Designing a minibinder against inorganic diphosphatase

The target is inorganic diphosphatase from Mesangiospermae.

Target sequence: MTLILLRATARFLLLCSVSPPFDVSGMAPPTDQSDKNPNVKKSQPPLNERILSSLSRKTMAAHPWHDLEIGPGAPTVFNCVVEISKGSKVKYELDKKTGLIKVDRVLYSSVVYPHNYGFIPRTLCEDSDPMDVLVIMQEPVLPGCFLRAKAIGLMPMIDQGEKDDKIIAVCADDPEYRDYTDIKELPPHRLAEIRRFFEDYKKNENKEVAVDDFLPATNAYDAIQRSMDLYADYIVESLRR

Starting minibinder sequence: DEYARLKQRFEDLKDDIPDAMARAGSAAERQAAMQRLFDALQDVLQYLLDNGMAEREEVDREIKQFILAYMKYF

Predicted structure:
């Protein structure tokens, strides 16, 4: 009876978010934005307030894993944060403590990342990391930037005996790729290049990686949804403490 | 009667959300409106739990559904 009324909350929040004109500034991750208030001319705080904030140990810095919304179209279309640019030999990664993108290492191999690579905010996998995504698009994207991605497939992967599946996506705002809906629409040689990269990029580090057959977009949606559920479960558990 | 009071507060806040979002001039104001709604939800769920009218698992599911929706938009 009462719980049935409360279970309508998700649909209610959706309606509230969709009904007014969509304000992109309200949905964007925190950047160095002056608040859009009527008195924009007075929006810049004194420099000492930035220093005082850091000294008080209250962080004002956004954490891209936790503070960026996934997007209303998840798990089909979602925001993702780029860690590693297409063409990079440097393996960047999210520093989970600070939210900054840090250099992990420079790869030994002669290969480079074949596409932009990063993670989906507000997701959690069994390995305690956010869900990883490879984003196919025309251009490299700088580490730390975010974009709208559309899932087209799943790459099942075992890395040193642990499941480490990757979402294969396209950039939703790239006119070359935005109309793709499933990984089967990609030429087979593109998939072979992606597979070969992940099988080989740790080879000179004496680490074993096994890549299974690519799965269609529907499997990617399920994987993303599960990672959202795990993240939400983590939040529920933390509220009980 | 306490249940009716808590439930009415939750329903009143829920019904006001469209207007609260329209009035909000900042992300902080939108977040504050959602926080008030979430607090009211938790008060209802805690009352049900304390009085044996709901199980922990049922309460956790309702909280999770709120969080899942929140994660997409805020």
């Amino acid at each position: 009876m009462t719980l049935i009324l409360l279970r309508a909350t998700a649909r209610f929040l959706l309606l509230c978010s969709v009904s007014p004109p969509f304000d992109v500034s309200g949905m964007a991750p925190p950047t160095d934005q002056s608040d859009k208030n009527p008195n924009v001319k007075k929006s810049q705080p004194p420099l000492n307030e930035r220093i005082l904030s850091s000294l008080s140990r209250k962080t004002m810095a956004a954490h891209p894993w936790h503070d960026l919304e996934i997007g209303p179209g998840a798990p089909t279309v979602f925001n993702c944060v780029v860690e590693i640019s297409k063409g990079s030999k440097v393996k960047y990664e999210l520093d989970k403590k600070t939210g900054l993108i840090k250099v992990d290492r420079v790869l030994y191999s002669s290969v480079v990342y074949p596409h932009n690579y990063g993670f989906i905010p507000r997701t959690l996998c069994e390995d305690s990391d956010p869900m990883d995504v490879l984003v196919i698009m025309q251009e490299p994207v700088l580490p730390g930037c975010f974009l709208r991605a559309k899932a087209i497939g799943l790459m099942p992967m075992i890395d040193q005996g642990e499941k480490d599946d990757k979402i294969i996506a396209v950039c939703a705002d790239d006119p070359e790729y935005r109309d793709y809906t499933d990984i089967k629409e990609l030429p087979p040689h593109r998939l072979a290049e992606i597979r070969r990269f992940f099988e080989d990029y740790k080879k000179n580090e004496n680490k074993e990686v096994a890549v299974d057959d690519f799965l269609p977009a529907t499997n990617a949606y399920d994987a993303i949804q599960r990672s959202m559920d795990l993240y939400a479960d983590y939040i529920v558990e933390s509220l009980r403490r | 009667d306490e249940y009716a009071r808590l439930k009415q507060r939750f329903e009143d806040l829920k019904d006001d959300i469209p207007d609260a979002m329209a009035r909000a001039g900042s992300a902080a104001e939108r977040q504050a409106a959602m926080q008030r709604l979430f607090d009211a939800l938790q008060d209802v769920l805690q009352y049900l739990l304390d009085n044996g009218m709901a199980e922990r698992e049922e309460v956790d599911r309702e909280i999770k559904q709120f969080i899942l929706a929140y994660m997409k938009y805020f």

However plausible they look, all structures and binding outcomes here are computed predictions, not measurements.

Problem: A69, in the binder's third helix, only grazes target L13. Were the binder to carry A69V, how would it fare relative to the starting design, our first baseline?

Solution: It is predicted to fare better. V69 brushes target L14, and the binder settles into a shifted position. So light a contact does not clearly explain the gain. A69V is carried forward into the baseline.

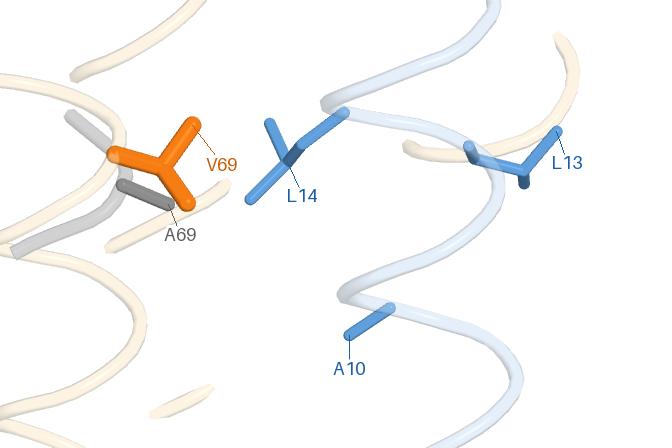
A69V near target A10, L13 and L14, with the old side chain gray, the new one orange and target residues blue. These views use one predicted model apiece and draw its polar contacts as dashes; a bond that most other predictions lack is treated as absent in the text.

Problem: Binder Q31 and L49, in helix 2, have no lasting contact with the target, while F74, at the end of the chain, skims target E69 and R122. Would a variant with Q31E, L49D and F74M bind better or worse than the baseline?

Solution: Better, by prediction. D49 rests against target T2, E31 grazes target S19, and M74 lightly meets target S17, V18, E69 and R122. The binder moves, bringing its F38 onto target L6 and A10 and its Q42 onto target L6. Closer engagement of helix 2 may explain the gain, though no single change can be credited. All three join A69V in the baseline.

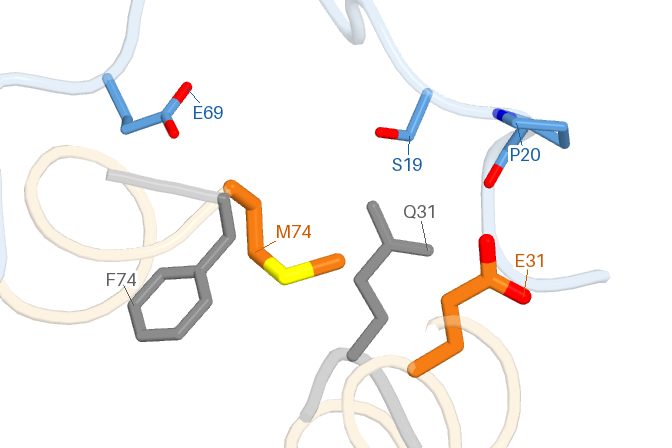
F74M and Q31E near target S19, P20 and E69, with the old binder laid onto the new pose.

Problem: Binder D49 touches target T2. In helix 3, binder M71 nestles among target I70, R122, M228, Y231 and A232, its backbone hydrogen-bonding to the first two. Binder K72 lies against target P72, A74 and M228 and hydrogen-bonds to the target backbone at G71 and A74. What happens to binding with D49H, M71D and K72F?

Solution: Predicted binding falls sharply, and the baseline stays. The variant cannot be placed reliably, so its contacts are unknown. Aspartate at 71 would put a charge in largely nonpolar surroundings, and phenylalanine at 72 lacks lysine's hydrogen-bond donor. Either could contribute.

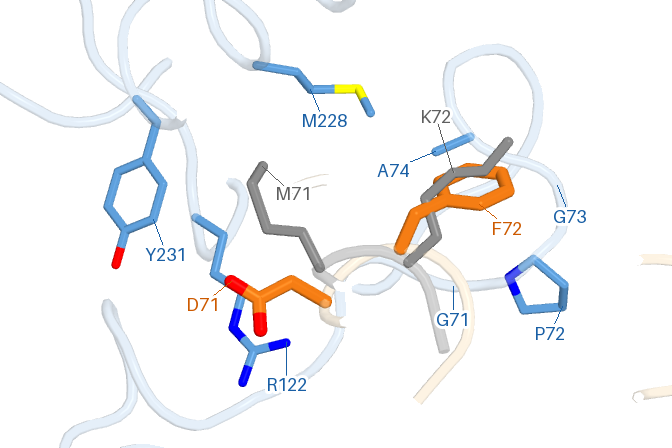
M71D and K72F laid onto the earlier design's pose, near target G71, P72, G73, A74, R122, M228 and Y231.

Problem: Binder Q8, in helix 1, makes no consistent target contact. Would Q8R hurt the binder's grip?

Solution: No, binding is expected to hold steady. R8 also stays clear of the target, which probably leaves its charge little to do. Elsewhere, binder L45, D49 and Y70 gain interactions with target L6, T2 and F12 respectively, while binder F38 leaves target L6. The change is not kept.

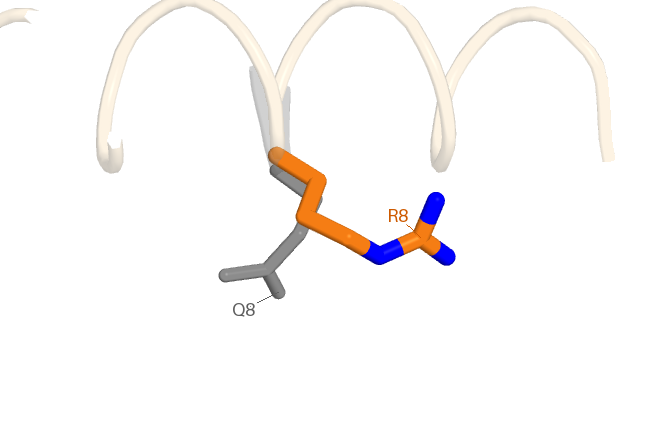
Q8R, with no target residue close enough to draw.

Problem: Binder Q8, G25 in the loop after helix 1, and D39 in helix 2 all lack a regular partner on the target. How would a binder carrying Q8R, G25S and D39N fare?

Solution: Likely on par with the baseline, which is retained. None of the new residues engages the target in the model, so making these sites more positive overall seems to matter little.

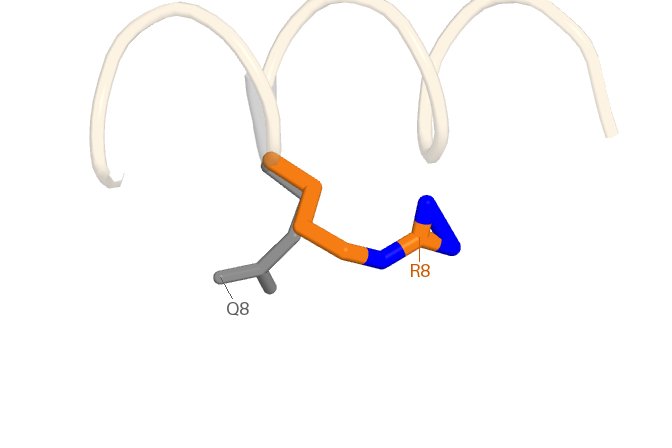
Q8R in the triple variant, with no target residue near enough to show.

Problem: The binder's own L13, in helix 1, has no stable contact with the target. Would the L13I variant bind better or worse?

Solution: Neither; the prediction is about the same. Binder I13 remains off the interface, although binder L45 picks up target L6. Exchanging similar nonpolar residues here is apparently tolerated, but the baseline keeps leucine.

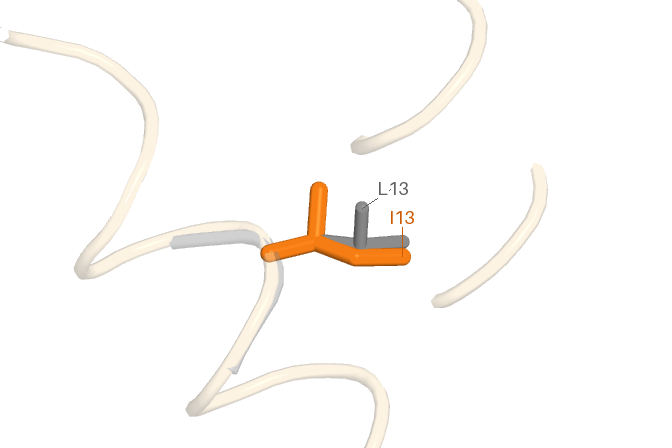
Binder L13I, with no target residue in drawing range.

Problem: In binder helix 3, V59 grazes target T2, L5 and R240. Binder F66 and Y70 both lean on target L13, and Y70 hydrogen-bonds to its backbone. What happens on introducing V59N, F66S and Y70F?

Solution: Computed binding drops steeply, and the variant is set aside. N59 and S66 find no lasting partners, while F70 turns to target R122, touching it and bonding to it through the binder backbone. The binder moves, and helix 2 loses contacts with target T2, L6 and A10. Removing both the ring at 66 and the hydroxyl at 70 plausibly undoes the hold on target L13.

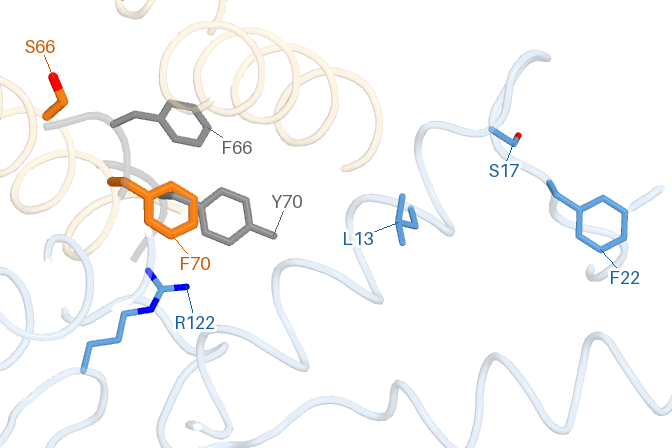
Y70F and F66S with target L13, S17, F22 and R122.

Problem: Binder Q42, in helix 2, touches target L6. In helix 3, binder K64 lies along target D229, A232 and D233, forming a salt bridge with the last, and binder I67 meets target A232 and I235. Would Q42E, K64I and I67T hurt the grip?

Solution: Yes, they are predicted to weaken it and are not kept. E42 still touches target L6. I64 meets target A232, D233 and V236 but cannot form the salt bridge, and T67 retains only target A232. The lost charge pair and a more polar residue at 67 may outweigh new contacts from binder L45 and I63 to target L6 and V236.

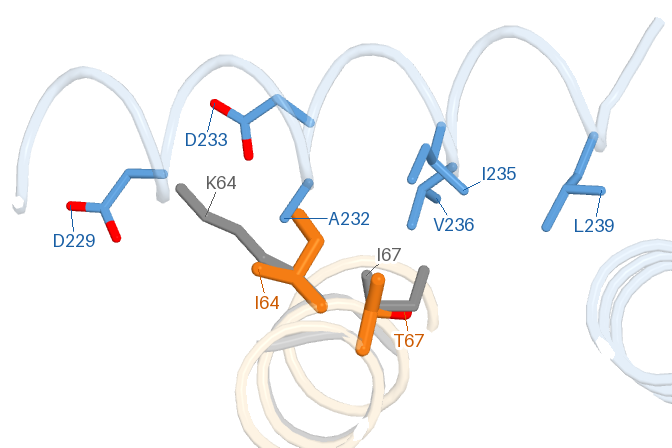
K64I and I67T with target D229, A232, D233, I235, V236 and L239.

Problem: Binder L41, in helix 2, sits against target L6, binder Y70 holds target L13, and binder K72 spans the target's G71 to A74 loop and M228. Were the binder to carry L41I, Y70W and K72G, how would it fare?

Solution: Far worse by prediction, so the baseline stands. In a shifted arrangement, I41 meets target L239, and W70 meets target T9, R122 and I235. G72 keeps only the backbone hydrogen bond to target G71, while binder F38 and Q42 lose their contacts. Deleting the lysine side chain and enlarging the ring at 70 may both unsettle this end of helix 3.

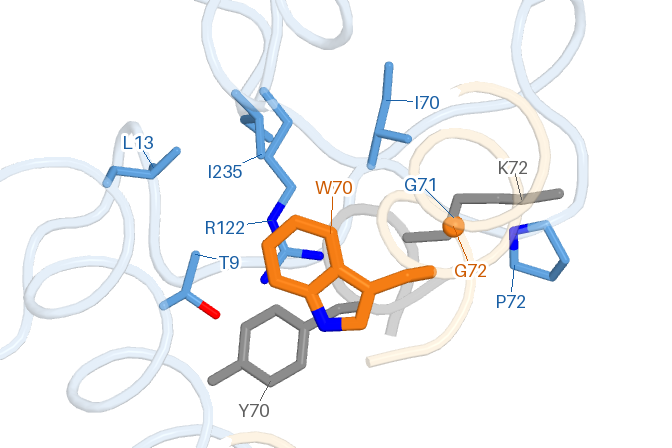
K72G and Y70W with target T9, L13, I70, G71, P72, R122 and I235.

Problem: Binder F38, in helix 2, covers target L6 and A10. Binder D60, in helix 3, touches target V236 and pairs with target R240, near the like-charged E237. Binder K72 lies along the target loop. Would F38Y, D60E and K72S bind better or worse?

Solution: Much worse in the model, and none is kept. As the binder shifts, Y38 retains only target A10, and S72 only the backbone bond to target G71. E60 preserves its salt bridge, but binder R56 loses one with target E237. Losing the lysine is again a suspect, though it is not isolated.

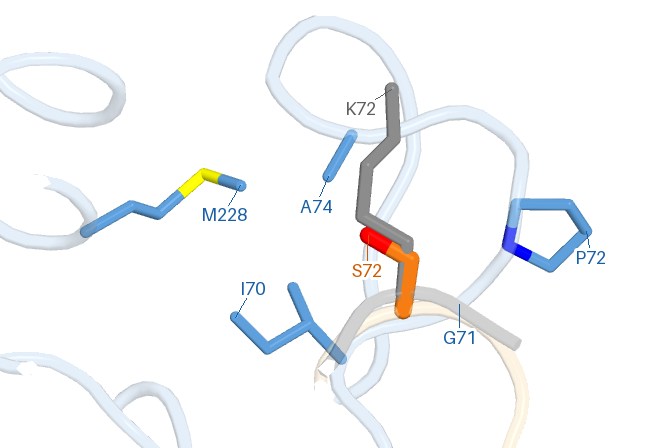
K72S with target I70, G71, P72, A74 and M228.

Problem: Binder I63, in helix 3, rests on target L5. What does I63L do to binding?

Solution: Predicted binding stays put, as does the baseline. L63 meets target V236 instead, and helix 2 slides, trading contacts with target L6 and A10 for target L5 and F12. One set of largely nonpolar contacts seems to substitute for another.

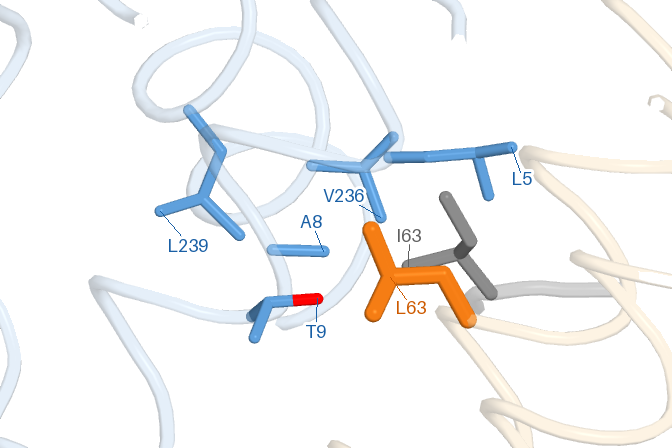
I63L with target L5, A8, T9, V236 and L239.

Problem: In helix 2, binder F38 covers target L6 and A10, and binder L45 touches target T2. Binder M71 sits among target I70, R122, M228, Y231 and A232. Would F38L, L45A and M71F loosen the grip?

Solution: Yes, weaker binding is expected, and the variant is dropped. L38 moves to target T9 and A45 to target L5. F71 keeps both backbone hydrogen bonds and touches target R122, Y231 and I235, but no longer M228 or A232. A rigid ring may fit less well than flexible methionine, although the smaller helix 2 side chains could also be responsible.

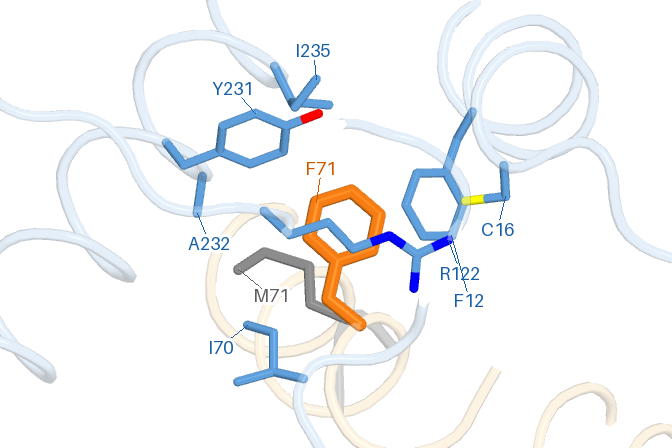
M71F with target F12, C16, I70, R122, Y231, A232 and I235.

Problem: Binder F38 contacts target L6 and A10, binder D60 contacts target V236 and R240, and binder F66 contacts target L13. How would a variant with F38I, D60V and F66M fare?

Solution: The prediction is far worse, leaving the baseline in place. The binder adopts a different orientation, with I38 just reaching target L239, V60 skimming target V236 and R240, and M66 lying on target F12. Giving up two aromatic rings and a salt bridge together probably removes too much support for the earlier arrangement.

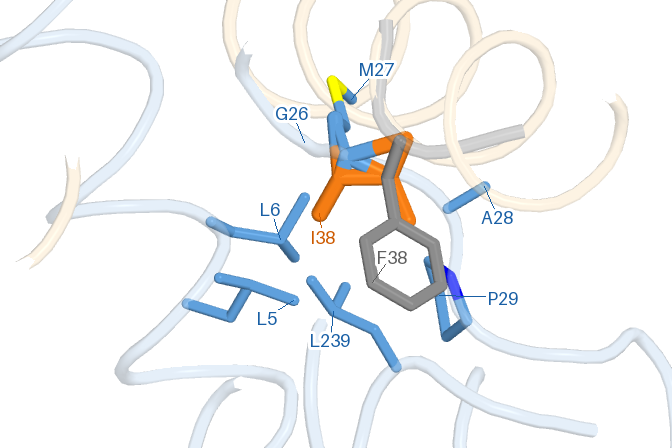
F38I near target L5, L6, G26, M27, A28, P29 and L239, with the old binder laid onto the new pose.

Problem: Binder loop residue G25 has no regular target contact. Would G25S alone bind better or worse?

Solution: Neither; computed binding is similar, and glycine stays. S25 does not engage the target either. The binder shifts and its F38 leaves target L6 and A10, suggesting that those particular contacts are dispensable.

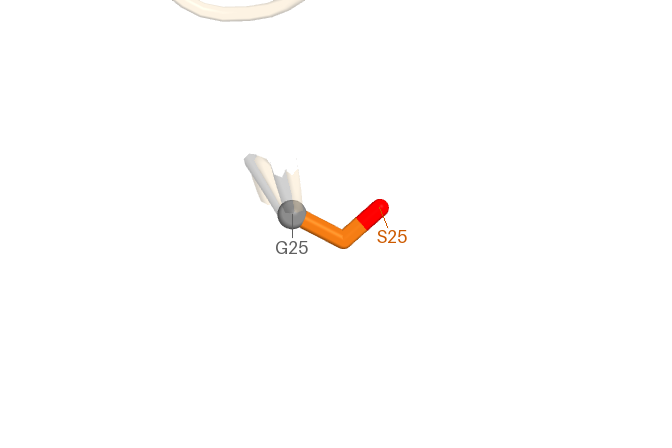
G25S, with no target residue near enough to draw.

Problem: In helix 2, binder Q35 lacks a lasting partner, while F38 covers target L6 and A10. In helix 3, binder L68 rests on target M228 and A232. What happens with Q35F, F38R and L68Y?

Solution: Modelled binding decreases, so the changes are discarded. F35 reaches target S17, and R38 meets target L13 and C16. Y68 keeps target A232 and hydrogen-bonds to target D229, but leaves M228. The binder moves, rearranging its contacts along the target's first helix. A charge at 38 and a larger, more polar residue at 68 may suit these nonpolar patches poorly.

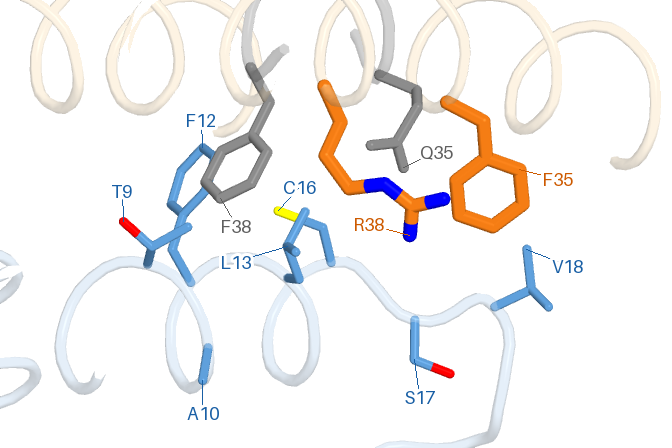
F38R and Q35F with target T9, A10, F12, L13, C16, S17 and V18.

Problem: Binder E62 lies in helix 3 without consistently touching the target. Would E62Y hurt the grip?

Solution: No, predicted binding holds steady. Y62 finds no partner, so its ring presumably adds little, although binder D49 gains a hydrogen bond to target T2. The baseline is unchanged.

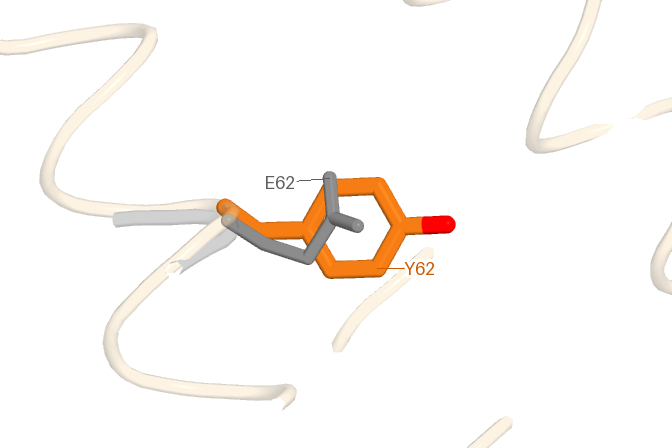
E62Y, with no target residue close enough to show.

Problem: Binder L41 and Q42, in helix 2, both touch target L6, and binder I63, in helix 3, touches target L5. Were the binder to carry L41Y, Q42L and I63N, how would it fare?

Solution: Worse, according to the prediction, and it is not adopted. Y41 moves to target T9, L42 disengages, and N63 only brushes target T9, V236 and L239. Binder F38, L45 and Y70 lose their packing against target L6, T2 and L13 respectively. Added bulk at 41 and polarity at 63 may spoil the fit along this nonpolar target helix.

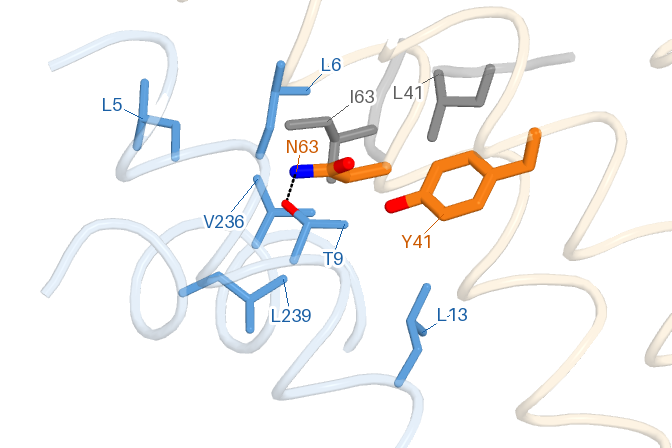
I63N and L41Y with target L5, L6, T9, L13, V236 and L239.

Problem: Binder I67, in helix 3, sits against target A232 and I235. Would I67V bind better or worse?

Solution: Neither; it is predicted to bind about as well, and isoleucine stays. V67 keeps both partners, so a smaller nonpolar side chain seems sufficient. The binder shifts, its I63 gaining target V236 as its F38 and Q42 lose their contacts.

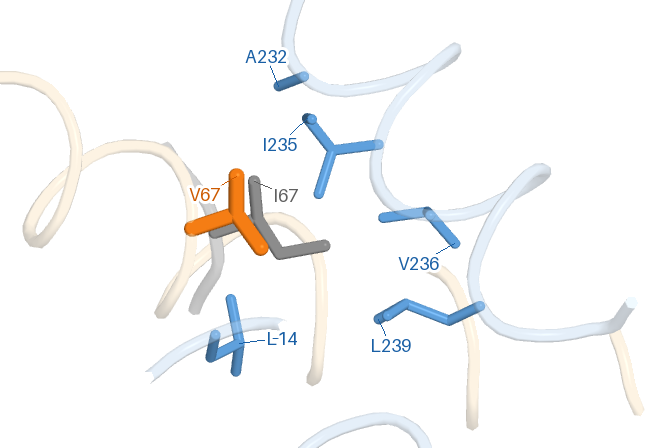
I67V with target L14, A232, I235, V236 and L239.

The best design overall carries Q31E, L49D, A69V and F74M. It is predicted to bind far better than the start, with a confidently modelled interface.

Final sequence: DEYARLKQRFEDLKDDIPDAMARAGSAAEREAAMQRLFDALQDVLQYLDDNGMAEREEVDREIKQFILVYMKYM

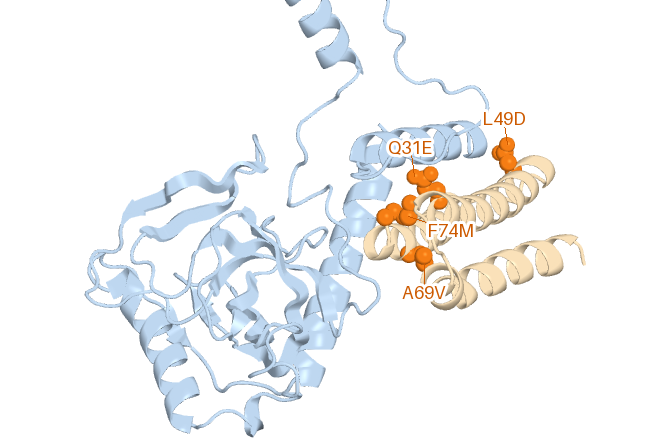
The whole final complex, with the target pale blue, the binder pale orange and side chains that differ from the start as orange spheres.

What does this target want from a binder? The predictions favor an interface carried mainly by binder helix 3, with nonpolar side chains at 63, 67 and 68, where leucine at 63 and valine at 67 are tolerated. They favor binder F66 and Y70 against target L13, flexible M71 beside target M228 and Y231, and K72 along the target's G71 to A74 loop. Binder R56, D60 and K64 supply charges complementary to target E237, R240 and D233. Valine at 69 is the only change predicted to help on its own.

On binder helix 2, the predictions favor keeping F38, L41, Q42, L45 and D49 along the target's first helix, although their exact contacts can vary. Changes at binder 8, 13, 25, 39 and 62 offer little. The predictions argue against replacing binder K72, placing a charge or ring at 71, removing the rings at 38 and 66, or making 63 and 67 polar, with the caution that each of these was tried only alongside other changes.